Mutating a nanobody against a winged helix-turn-helix regulator

The target is a winged helix-turn-helix transcriptional regulator from Actinomycetes, possibly a single domain of it.

Target sequence: MTNVASEKVFEETAESCGLIRDVLALIGEKWSVIVLDQLRDGPLRFNELRRAAAPVTQRMLSGSLRGLERDGLITRTVYPTVPPKVEYELTEAGRALNSLVYGVAGWADRYLPTVTASRTSYQETR

Starting nanobody, numbered sequentially rather than by an antibody scheme: EVQLQASGGGFVQPGGSLRLSCAASGSLSDFNFVGWFRQAPGKEREFVSAIEMDGGSRSYYADSVKGRFTISRDNSKNTVYLQMNSLRAEDTATYYCAPSDFEGIAEETEYWGQGTQVTVSS

Folding the sequences together gives this model.
């Protein structure tokens, strides 16, 4: 039995799956995750982030920051002082994503030794 | 790494003009800003001017050069320019171009290119 409510749920579910894959891909981007973590205690300037995330290059850091801003996970504020300065800060969504990443890190700390042992055993019995 | 190369300095009389160039080996749009700094002998490096590279095209000037200097960029040549008019003796310095936000610029000395000497004397 198909009705309008069922079709809408399937469409929203398919869209949600695509968005979930995008989030998982973001979590797998080394520099994006490092930048989000570095911003946990308040806004930072570009050079503060670069030093904290060394050895990230200017190009890699700039690319990660643009992606995070595009996705609404950080804000970039230009202060028109002389000389000018730029600050980056987590949004609410960015802070929430950090919490998720910390959960993934916790799982990894607990279970990757088990996964490694299982992988070794699998190779040895095949 | 993108390298920045400053050029176009020289000797000029007071009231004269020079145009400095800052050419990059890679894309300038990877930076928030490109700025001009200068350093006279025995003095600390000081901010002269900056231009926004990503998003906007706002320009910034130290009070000492406002109305006399104009910063610009040519994206097709991957170059930033500093047009210096009405030059004075106190403008004599080595001029450098450098990327990034400016409170941290001293800490990123690996991005300093070769300077170009500007000498204003009568």

Every structure here, and every gain, loss or tie in binding, is a computational estimate rather than a measurement.

1. True or false: S100E/E108D strengthens binding to the target. In the binder's CDR3, Ser100 has no steady contact, while Glu108 hydrogen-bonds to target Asn47 and forms a salt bridge with Arg50. True, predicted binding improves, and this variant becomes the baseline. Glu100 rests against target Phe46 and hydrogen-bonds to Gln58, while Asp108 loses steady contact. The longer reach at position 100 probably outweighs that loss.

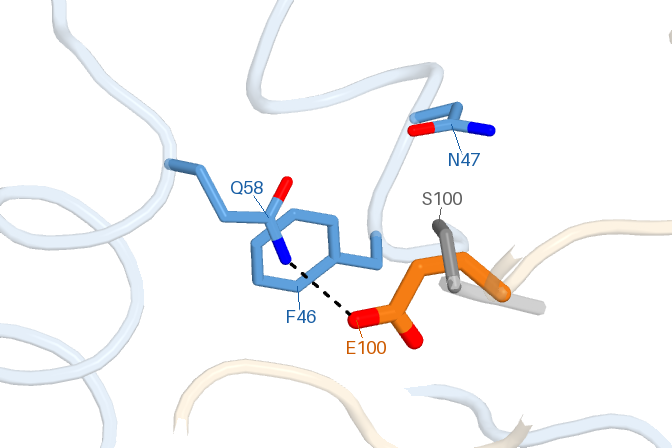
S100E near target Phe46, Asn47 and Gln58, with the old side chain gray, the new one orange and target residues blue. Each close-up shows one of several predicted models, with close polar atoms joined by dashes; the text follows the consensus of the predictions, so the two can differ.

2. Does F31S/F33W/D54L weaken the interaction? In CDR1, Phe31 lies against target Gln58, and Phe33 against Val78, Pro84, Lys85 and Val86; Asp54 in CDR2 only grazes target Arg66 and Arg76. Yes, the predicted interaction weakens sharply. No reliable bound structure emerges, so the cause is uncertain, though tryptophan may crowd the site at 33.

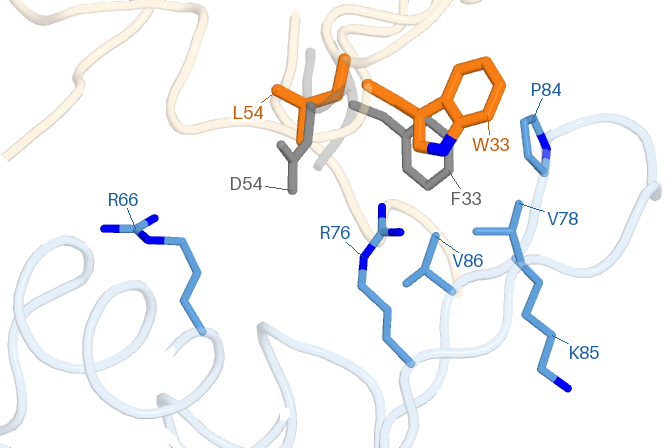
F33W/D54L with target Arg66, Arg76, Val78, Pro84, Lys85 and Val86.

3. What's the binding verdict on F31P/N32S/E100L? Phe31 touches target Gln58, CDR1's Asn32 hydrogen-bonds to target Arg76 and Tyr88, and Glu100 meets target Phe46 and Gln58. Unfavorable: much weaker predicted binding. The binder cannot be placed with confidence. Leucine's side chain cannot hydrogen-bond and proline restricts the backbone, but no single mutation can be blamed.

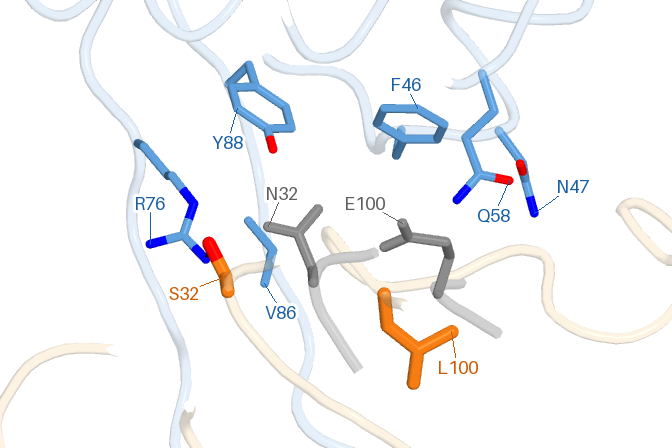
N32S/E100L with target Phe46, Asn47, Gln58, Arg76, Val86 and Tyr88.

4. If the binder carried F33H/G104Y, would its binding get stronger? Phe33 covers the target patch around Val78, Pro84 and Val86, while Gly104 in CDR3 has no steady partner. No, it is predicted to weaken greatly, with no dependable binding geometry. Polar histidine may suit this nonpolar patch poorly, or tyrosine may disturb CDR3.

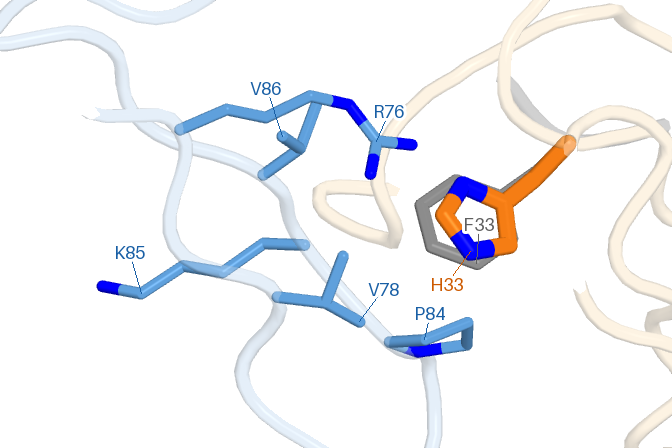
F33H, laid onto the baseline's pose, with target Arg76, Val78, Pro84, Lys85 and Val86.

5. Where does F31S/N32W land relative to the baseline? Phe31 leans on target Gln58, and Asn32 touches target Val86 while hydrogen-bonding to Arg76 and Tyr88. Far below it, by prediction. Ser31 makes a backbone hydrogen bond to target Arg66, and Trp32 lies against Arg66 and Arg76. These contacts apparently do not repay the lost ring at 31 and hydrogen bonds at 32.

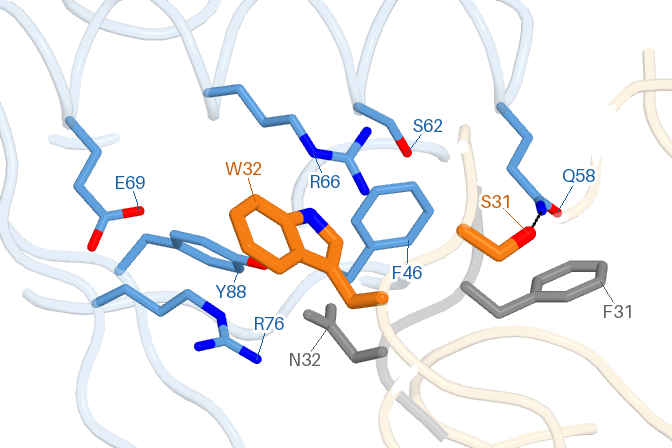
N32W/F31S with nearby target residues, including Gln58, Arg66, Arg76 and Tyr88.

6. Is binding preserved in N32V/E100P/E103D? Asn32 hydrogen-bonds to target Arg76 and Tyr88, Glu100 engages target Phe46 and Gln58, and CDR3's Glu103 forms a salt bridge with target Arg45. No, predicted binding is greatly reduced. Val32 touches target Arg76 and Val86 without hydrogen bonding, Pro100 has no steady contact, and the shorter Asp103 hardly reaches Arg45. These losses seem to outweigh salt bridges gained elsewhere.

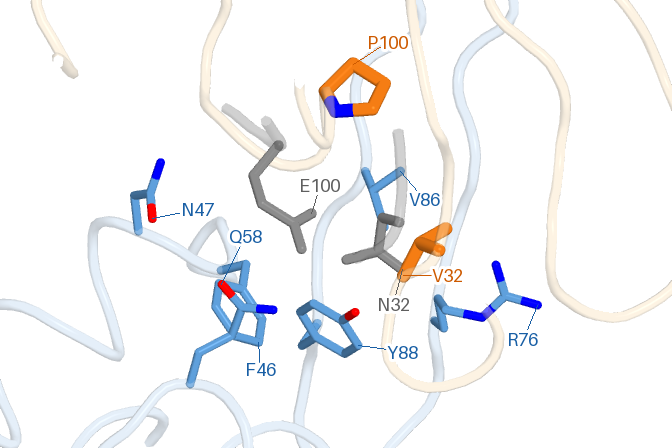
N32V/E100P with target Phe46, Asn47, Gln58, Arg76, Val86 and Tyr88.

7. True or false: E103T/D108Y strengthens binding. Glu103 pairs with target Arg45, while Asp108 has no steady partner. False; predicted binding is essentially unchanged, and the baseline stays. Thr103 hydrogen-bonds to target Arg45 and Tyr108 to target Asn47, while binder Asp30, Glu107 and Glu110 gain salt bridges. A negative charge at 103 therefore looks replaceable.

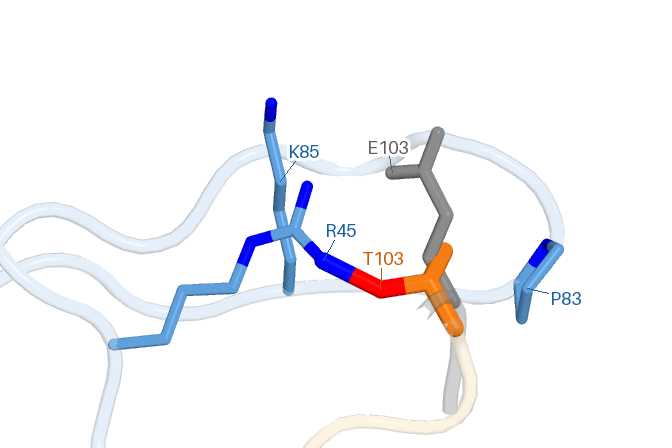
E103T with target Arg45, Pro83 and Lys85.

8. Does N32F/E103Y/Y111E weaken the interaction? Asn32 hydrogen-bonds to target Arg76 and Tyr88, Glu103 pairs with target Arg45, and Tyr111 in CDR3 just brushes target Asn47. No, the predicted interaction tightens, and all three mutations enter the baseline. Phe32 rests on target Arg66 and Arg76. Tyr103 lies against target Arg45 and Lys85, with a backbone hydrogen bond to Arg45, while Glu111 has no steady contact. Aromatic rings can pack well along arginine and lysine side chains, which may explain the shared gain.

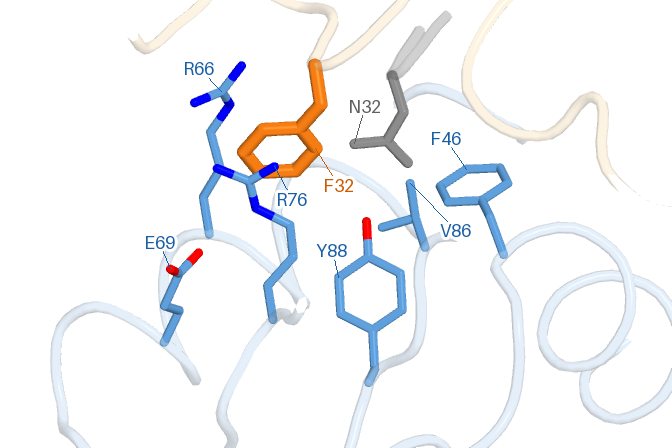
N32F with nearby target residues, including Arg66, Arg76, Val86 and Tyr88.

9. What's the binding verdict on F33I/I105S? Phe33 contacts target Val78, Pro84 and Val86, while Ile105 in CDR3 has no steady contact. Favorable: stronger predicted binding, and both mutations are carried forward. Ile33 keeps only target Pro84, but neighboring Phe32 leaves Arg66 and takes over Val78 and Val86. A smaller nonpolar residue at 33 may make room for that ring. Ser105 makes no steady contact, so its contribution is unclear.

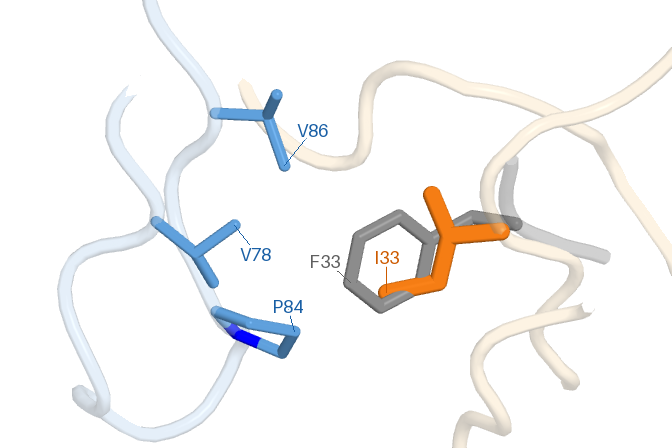
F33I with target Val78, Pro84 and Val86.

10. If the binder carried F32N/E100T, would its binding get stronger? Phe32 sits on target Arg76, Val78 and Val86; Glu100 touches target Phe46 and now hydrogen-bonds to Gln58 and Ser62. No, it is predicted to weaken sharply. Asn32 recovers its hydrogen bonds to target Arg76 and Tyr88 but gives up the valines. Thr100 makes only a backbone hydrogen bond to target Arg45, and binder Asp101 loses its salt bridge there. Threonine is probably too short to replace glutamate.

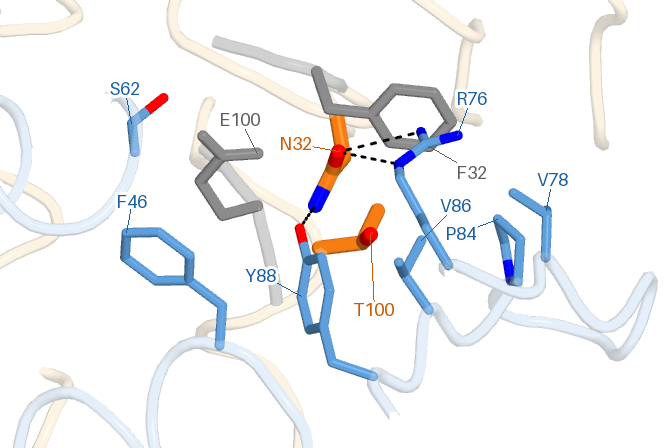
F32N/E100T with nearby target residues, including Phe46, Ser62, Arg76, Val78 and Val86.

11. Where does F32R/D54Y land relative to the baseline? Phe32 covers target Arg76, Val78 and Val86, while Asp54 skims target Arg66 and Arg76. It is predicted to land far below. Arg32 loses the valines and brings a positive charge close to target Arg76, and Tyr54 finds no steady partner. Repulsion and lost packing are plausible causes.

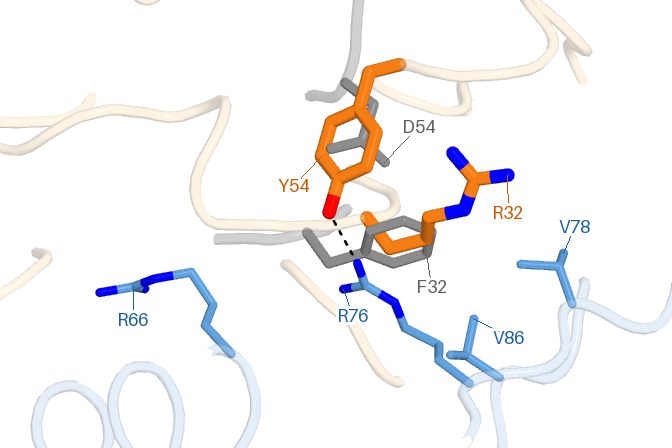
F32R/D54Y with target Arg66, Arg76, Val78 and Val86.

12. Is binding preserved in F32N/Y103E/E111Y, which reverses trial 8? Phe32 rests on target Arg76, Val78 and Val86. Tyr103 now spans target Arg45, Thr81, Pro83, Pro84 and Lys85, and Glu111 pairs with target Arg50. No, predicted binding is reduced. Asn32 hydrogen-bonds to target Arg76 and Tyr88, Glu103 turns to target Asn47 and Arg51, and Tyr111 has no steady contact. The new polar contacts seem not to replace the aromatic packing.

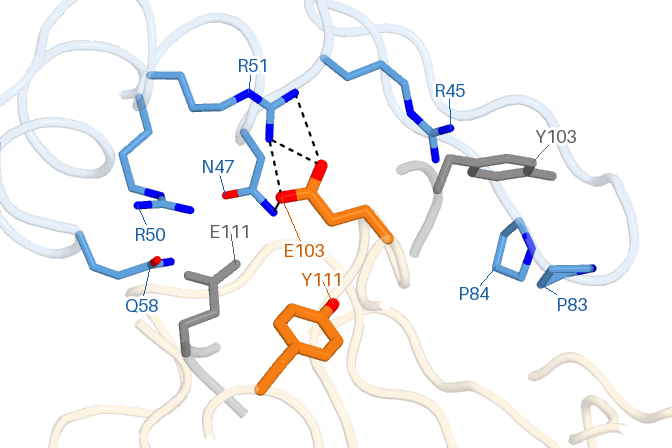
Y103E/E111Y with nearby target residues, including Arg45, Asn47, Arg50, Arg51 and Pro83.

13. True or false: D101S/D108N strengthens binding. In CDR3, Asp101 forms a salt bridge with target Arg45 and hydrogen-bonds to the Asn47 backbone; Asp108 now touches target Asn47 and pairs with Arg51. False; predicted binding gets much weaker. Ser101 only touches target Phe46, Asn108 loses steady contact, and binder Glu100 slips from Phe46 and Ser62. Removing both negative charges beside these arginines probably loosens CDR3.

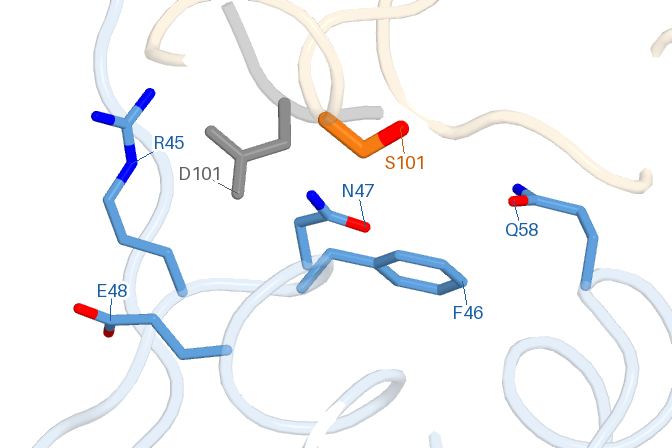
D101S with target Arg45, Phe46, Asn47, Glu48 and Gln58.

14. Does G104T/E111Y weaken the interaction? Gly104 grazes target Arg45, and Glu111 forms a salt bridge with target Arg50. No, the predicted interaction is essentially unaffected, and the baseline stands. Thr104 has no steady contact, while Tyr111 lies against Arg50. Packing may substitute for the salt bridge, which suggests that trial 12's loss comes mainly from positions 32 and 103.

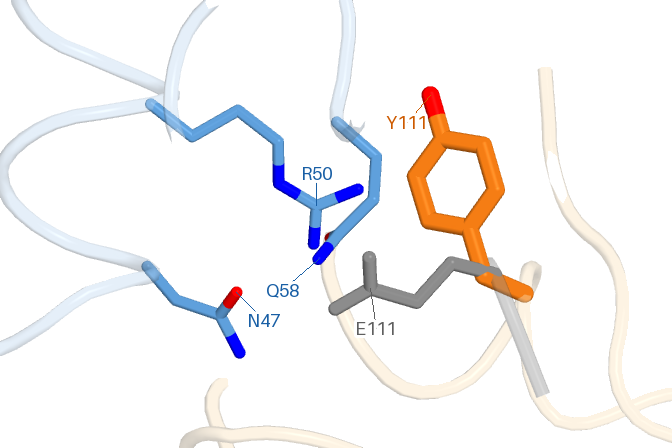
E111Y with target Asn47, Arg50 and Gln58.

15. What's the binding verdict on F31W/D101E/F102K? Phe31 touches target Gln58, Asp101 grips target Arg45 and Asn47, and CDR3's Phe102 rests on target Pro83 and Pro84. Unfavorable: far weaker predicted binding. Trp31 keeps Gln58, but Glu101 shifts toward target Phe46 and loses the Arg45 salt bridge, and Lys102 leaves the prolines. Both CDR3 mutations are suspects: glutamate may be too long, and lysine offers no flat nonpolar face.

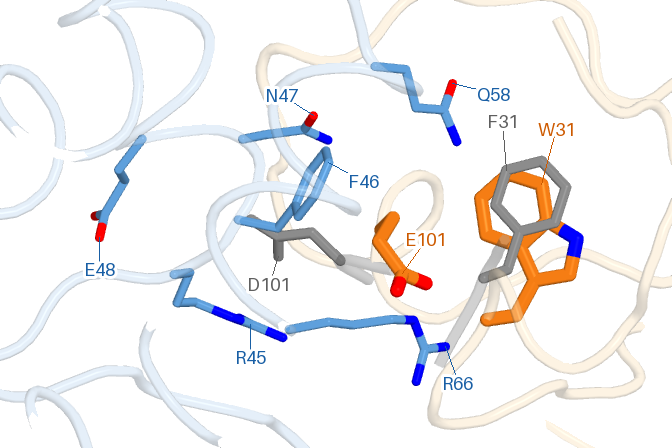
D101E/F31W with target Arg45, Phe46, Asn47, Glu48, Gln58 and Arg66.

The best design is that of trial 9, carrying N32F/F33I/S100E/E103Y/I105S/E108D/Y111E. Its modelled interface is confident, and it is predicted to bind far better than the start.

Final sequence: EVQLQASGGGFVQPGGSLRLSCAASGSLSDFFIVGWFRQAPGKEREFVSAIEMDGGSRSYYADSVKGRFTISRDNSKNTVYLQMNSLRAEDTATYYCAPEDFYGSAEDTEEWGQGTQVTVSS

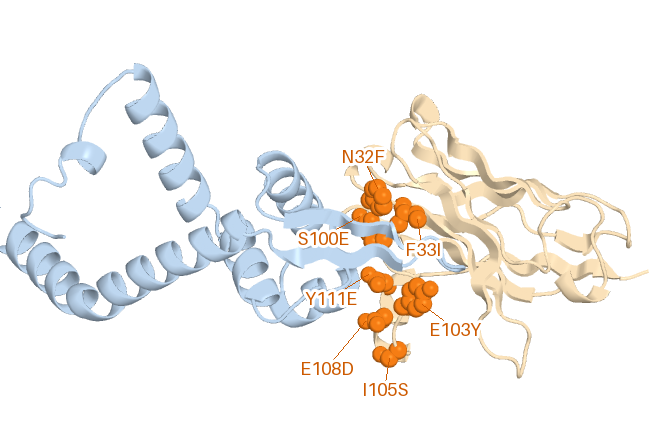
The final complex, target pale blue and binder pale orange, with side chains that differ from the start as orange spheres.

The predictions favor nonpolar cover for the target's stretch from Val78 to Val86. Binder Phe32 takes the valines and Arg76, beside a compact Ile33. Phe102, Tyr103 and the untested framework residues Phe47 and Tyr60 gather around the target's prolines, while Phe31 rests on target Gln58.

They also favor acidic CDR3 side chains of suitable length: Glu100 reaching target Gln58 and Ser62, Asp101 at Arg45, and Asp108 near Arg51. Position 111 accepts glutamate or tyrosine, and 108 tolerates tyrosine in an earlier design.

They disfavor positive charge at binder positions 32 and 102, polar or oversized residues at 33, and replacing Phe31, Glu100 or Asp101. Because every trial combines mutations, these preferences remain inferences.